User: The target is a glutaredoxin domain-containing protein from Anaerofustis, with this sequence: MKVTIYGMHKCINCRETMELFDSKKISYDFIEITDSTTTMKEFLKYRDNEKLFEEVKKENKIGIPFFVFEDGFKTLDIDKAINVIENN

The starting minibinder is: DELDYDEIKKEFKALKAPKLKKKLIELKEIYKESKKDPIKMVEYLTMLYTLMQRVEKEVKKREKKGKPTKVLKRIYKKLDKHFDKEHDKFKNNN

Structure prediction before any mutation:
Amino acid sequence: MKVTIYGMHKCINCRETMELFDSKKISYDFIEITDSTTTMKEFLKYRDNEKLFEEVKKENKIGIPFFVFEDGFKTLDIDKAINVIENN
Amino acid sequence: DELDYDEIKKEFKALKAPKLKKKLIELKEIYKESKKDPIKMVEYLTMLYTLMQRVEKEVKKREKKGKPTKVLKRIYKKLDKHFDKEHDKFKNNN
């Protein structure tokens, strides 16, 4: 199952995620949220409207890496994302 | 132009919008340090976007009550311009 990762190359957690996915030969698309104001606002609409960001917003954290699957499953948890991919 | 936090703070006070004023003060307090760190700058932009959405929500709330919204709409435009300008600066420096 293909997954899209919203993140930043300058974020260490995002880089470590990509390294792990590469080592497991997991196919993914990476979206750099700072590429344009359009891309950033696209991410921020998720962040503002999805319940899974509730705690992130309280702590004023960005909320990356953010995983979006083709079937609509979304998570901030890399372990859940890997579990979904490995049990496909 | 740079965002005039003190002017907008006074406008939120005059509008009796203390939650918007508090959020603006938080943004002002972190702005200088945010410019020094790419991750912190993106955090600043996320907080700014949140304030913009709350201002827009307050506009809609006041429109339903038939109250004036001109000042809030002008503040929204200033915040949005600030967002775009700071993102452009971030992009050019990183």

Where do they meet?

Expert: Binder helices 3 and 4 cover the target's helical residues T37, M40, K41, L44, R47 and D48. Around these lie target loops carrying M8, K10 and C11, T34 to S36, and N60 to I62. Every structure and binding effect here is inferred by computation, not observed.

User: What does E26S/P68A/H87F do to the binder?

Expert: E26 and P68 have no lasting target contact, while H87 hydrogen-bonds to the backbone of target T34 and lies against S36, T37 and M40. Predicted binding is essentially unchanged, so the starting design stays. F87 rests on all four residues, and binder K91 picks up a bond to the T34 backbone, perhaps compensating for the lost one.

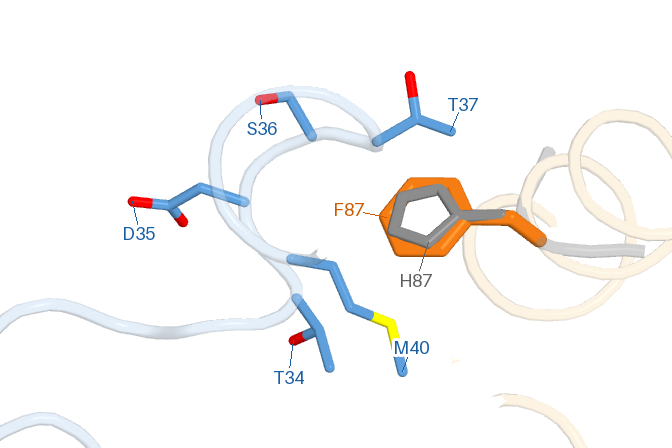
H87F beside target T34 to T37 and M40, with the old side chain gray, the new one orange and the target blue. These views use one predicted model apiece and draw its polar contacts as dashes; the description keeps to bonds found in a majority of the models.

User: How about E43Q/H87N/K91H?

Expert: Besides H87, this replaces E43, which touches target I62, and K91, which touches target D35. The predicted effect is negative. Q43 and H91 bond to the target backbone at N60 and D35, but N87 reaches only T37 and M40. Losing the ring may cost more than the new bonds return.

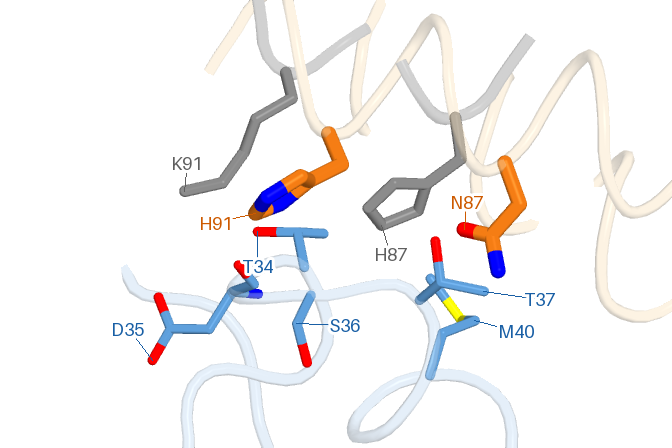
H87N and K91H near target T34, D35, S36, T37 and M40.

User: And K23A/L45P/F90S?

Expert: K23 grazes target N60, L45 meets target M40, and F90 meets target T34. The variant underperforms badly in silico, with no reliable bound arrangement. Proline probably disrupts helix 3, though the other replacements may contribute.

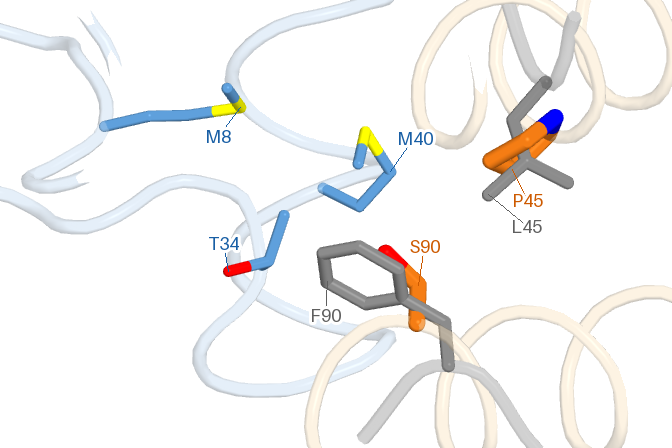
L45P and F90S with target M8, T34 and M40.

User: What about T46Y/Q53Y/D84N?

Expert: T46 sits against target L44, R47 and I62, Q53 brushes target D48, and D84 forms a salt bridge with target K41. Binding is predicted to be much weaker, and the binder's placement is uncertain. Tyrosine may crowd position 46, and asparagine lacks the charge for a salt bridge.

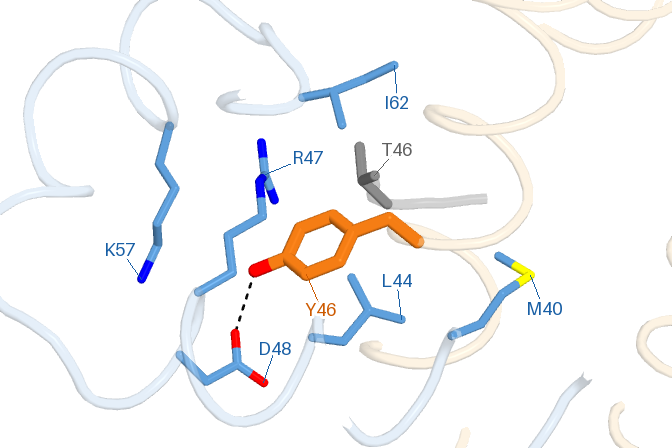
T46Y among target M40, L44, R47, D48, K57 and I62.

User: How does I39R/L45N/F90S fare?

Expert: I39 contacts target M8 and C11, while L45 and F90 cover target M40 and T34. The predicted effect is strongly negative, with no dependable model of the complex. Three hydrophobic contact residues turn polar at once, which plausibly explains it.

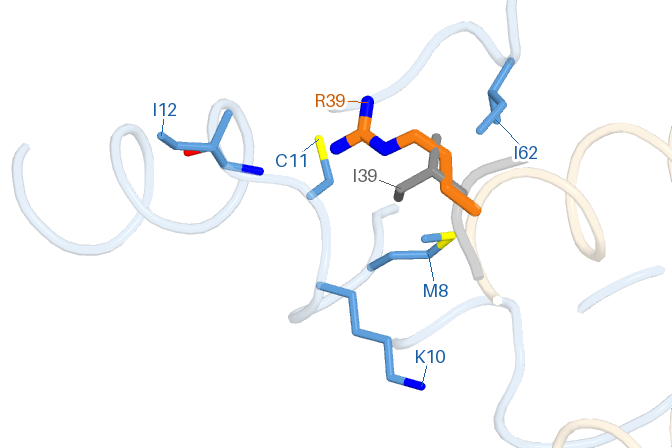
I39R near target M8, K10, C11, I12 and I62.

User: What happens with M47N/T50S/D84E?

Expert: M47 leans on target N60, T50 skims target R47, and D84 pairs with target K41. This variant is predicted to bind more tightly and becomes the best design so far. N47 bonds to the target N60 backbone, and S50 to target R47 and D48. The longer E84 keeps the salt bridge and also hydrogen-bonds to target T37. All three add polar contacts, so none can be credited alone.

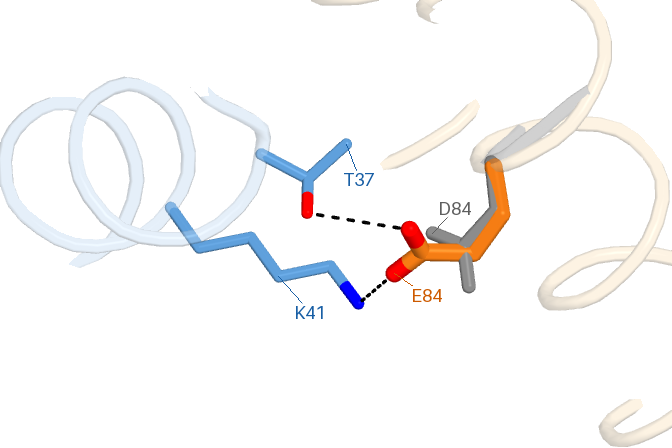
D84E with target T37 and K41.

User: And adding T46A/Q53M/H87F to that?

Expert: In this design T46 touches target L44 and R47, Q53 hardly reaches target D48, and H87 bonds to target T34 while touching S36 and T37. The variant outperforms its parent in silico, making it the best design so far, with both sets of replacements carried forward.

A46 touches target R47 and hydrogen-bonds to it through its own backbone, perhaps because a smaller side chain allows a closer approach. M53 settles against target D48, and F87 spans target T34, S36, T37 and M40. The earlier variant with H87F was level with its parent, so phenylalanine need not be the cause.

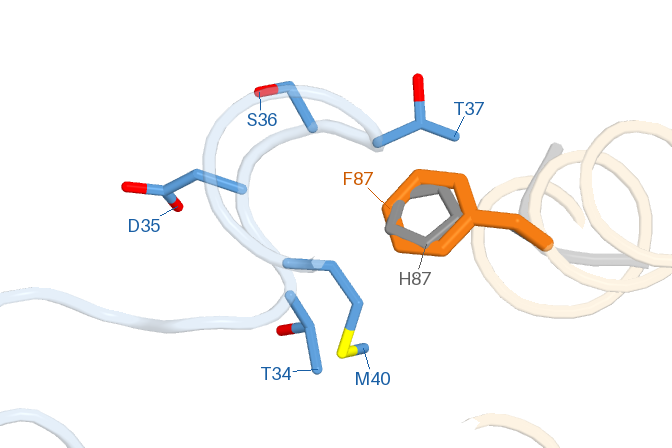
H87F alongside target T34, D35, S36, T37 and M40.

User: What does K40H/P68A/K81A do?

Expert: None of these binder residues has a persistent target contact. The predicted effect is neutral, and the variant is not kept. The new side chains also stay clear of the target, which probably explains the tolerance.

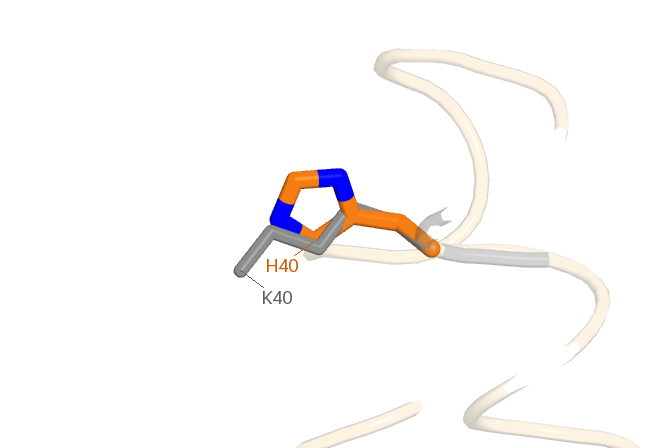
K40H, with no target residue near enough to draw.

User: How about Y49T/F87L/N94E?

Expert: Y49 lies across target K41, L44 and D48, F87 covers the patch from target T34 to M40, and N94 hydrogen-bonds to target K10. The variant is predicted to bind far more weakly. T49 only grazes target K41 and L44, L87 retains just T37 and M40, and E94 has no stable partner. Removing two broad rings likely leaves this surface poorly covered.

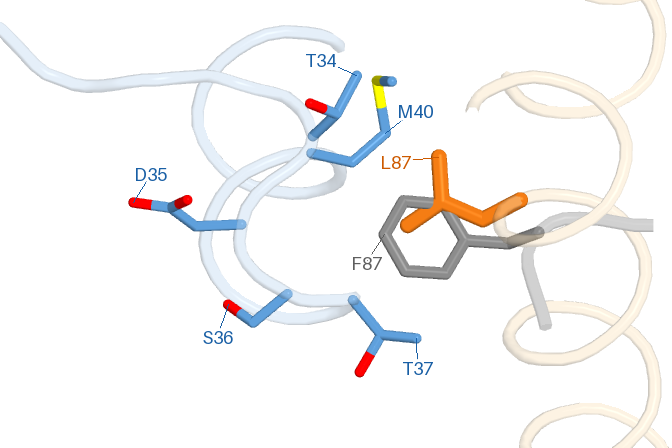
F87L with target T34, D35, S36, T37 and M40.

User: And K23R/A46Q/F90Q?

Expert: K23 is at the fringe of target N60, A46 is against target R47, and F90 is on target T34. In silico, it underperforms by a wide margin. Q46 gains a bond to target N60 but loses the backbone bond to R47, Q90 scarcely reaches T34, and R23 makes no lasting contact. Bulk at 46 or the missing ring at 90 could be responsible.

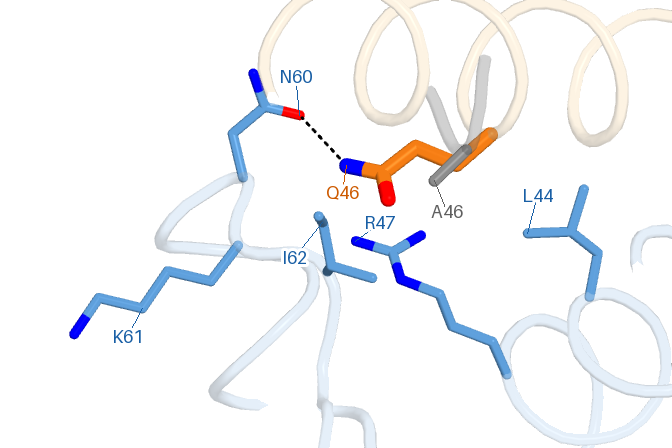
A46Q among target L44, R47, N60, K61 and I62.

User: What about I30A/I39A/E84Q?

Expert: I30 touches target N60, I39 touches target M8 and C11, and E84 engages target T37 and K41. Weaker binding is predicted. Both alanines give up those contacts, with A39 merely brushing target I62. Q84 keeps the T37 bond but not the salt bridge, so lost packing and lost charge are both plausible causes.

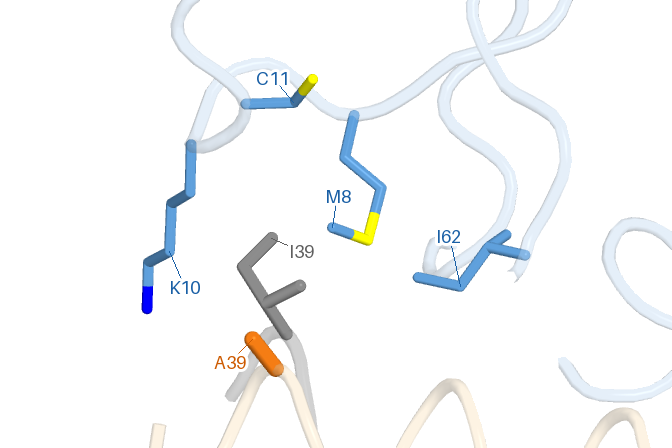
I39A near target M8, K10, C11 and I62.

User: How does K23A/Y49F/F83K compare?

Expert: K23 just reaches target N60, Y49 spans target K41, L44 and D48, and F83 rests on target T37, K41 and L44. The predicted effect is sharply negative. F49 loses target D48, and neither A23 nor K83 holds a contact. Binder D80 also loses its salt bridge. Lysine probably suits position 83 poorly, since it replaces a ring with a positive charge near target K41.

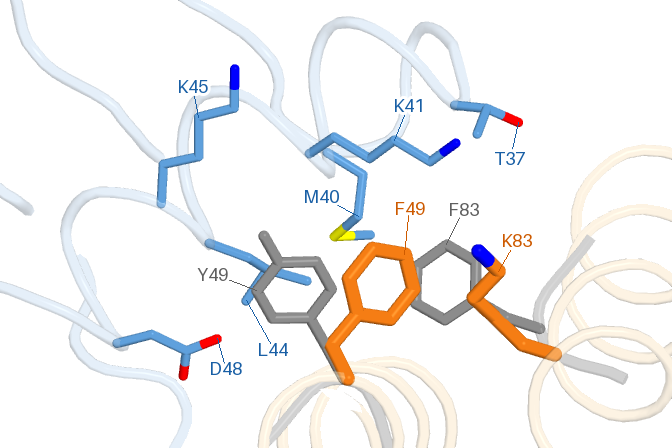
Y49F and F83K with target T37, M40, K41, L44, K45 and D48.

User: And V42L/F83M/K91F?

Expert: V42 nestles among target M8, M40 and I62, F83 covers target T37, K41 and L44, and K91 bonds to the target T34 backbone. This one underperforms in silico. L42 additionally reaches target I33 and T34, but M83 touches only M40, and F91 meets T34 without bonding. Binder A46 and N47 lose their backbone bonds too, so the extra bulk may shift helix 3.

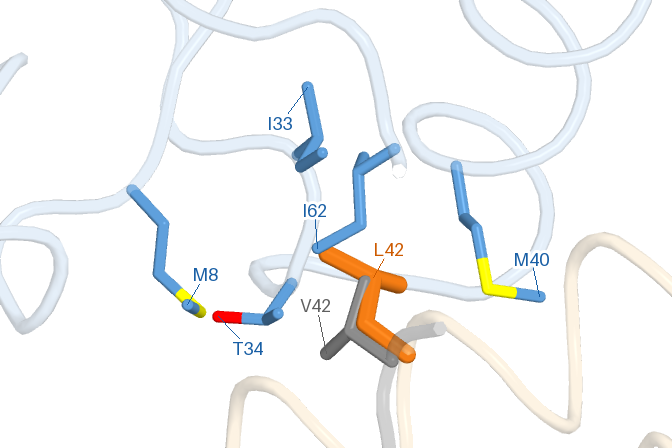
V42L among target M8, I33, T34, M40 and I62.

User: What does I39L/Y49I/E84Y give?

Expert: I39 meets target M8 and C11, Y49 meets target K41, L44 and D48, and E84 bonds to target T37 and K41. It is predicted to bind much more weakly. L39 trades target C11 for I62, I49 misses D48, and Y84 only rests on T37. Hydrophobic bulk apparently cannot stand in for the lost polar contacts.

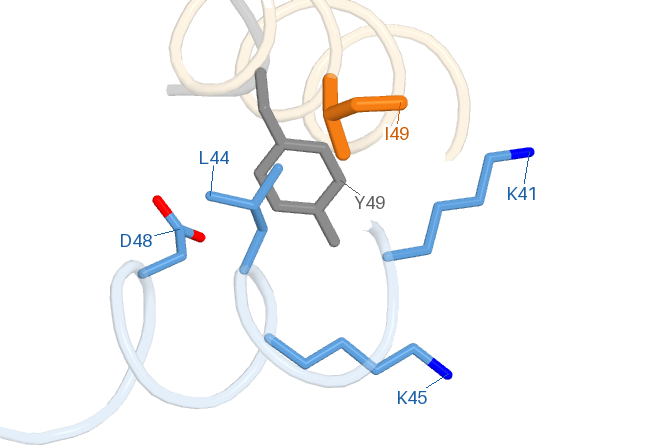
Y49I beside target K41, L44, K45 and D48.

User: How about A46Y/N47L/F87V?

Expert: A46 bonds to target R47, N47 to the target N60 backbone, and F87 covers target T34, S36, T37 and M40. The predicted effect is large and negative. Y46 touches target L44 and R47 without the backbone bond, L47 has no regular contact, and V87 retains only S36. Crowding at 46 and poor coverage at 87 may both contribute.

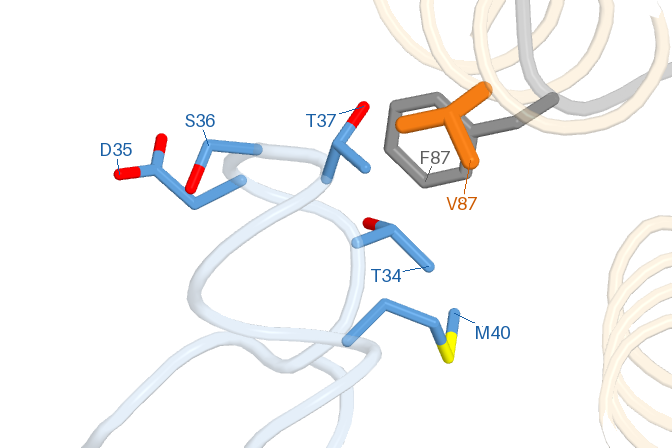
F87V with target T34, D35, S36, T37 and M40.

User: And D1N/D80S/E84D?

Expert: D1 has no stable target contact, D80 and E84 both pair with target K41, and E84 also bonds to target T37. Predicted binding stays about level, and the variant is not kept. N1 and S80 hold no contacts, while D84 keeps only the salt bridge. One acidic partner for K41 seems to suffice.

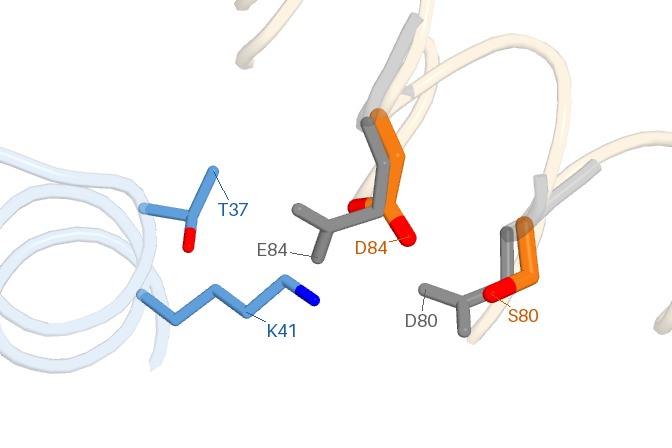
D80S and E84D near target T37 and K41.

User: Which design is best overall?

Expert: The one carrying T46A/M47N/T50S/Q53M/D84E/H87F, which is predicted to bind more tightly than the start and has a confidently modelled interface: DELDYDEIKKEFKALKAPKLKKKLIELKEIYKESKKDPIKMVEYLANLYSLMMRVEKEVKKREKKGKPTKVLKRIYKKLDKHFEKEFDKFKNNN

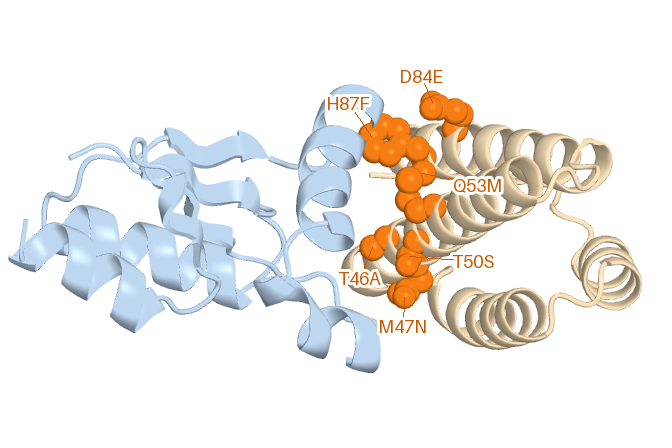
The whole final complex, with the target pale blue, the binder pale orange and side chains that differ from the start as orange spheres.

User: What does this target want from a binder?

Expert: Replacements came in groups, so individual preferences are inferences. The predictions favor aromatic coverage of the target helix and neighboring loop: Y49 across K41, L44 and D48, F83 beside T37 and K41, phenylalanine or histidine at 87 over T34 to M40, and F90 on T34. They also favor compact hydrophobic residues, I39 and V42, near target M8, and a small residue at 46 against target R47.

Among polar contacts, they favor an acid at 84 for target K41, N47 for the target N60 backbone, and S50 for target D48. Binder positions 1, 26, 40, 68, 80 and 81 appear tolerant. The predictions argue against bulk at 46, proline in helix 3, losing the charge at 84, and swapping the interface rings for nonaromatic side chains.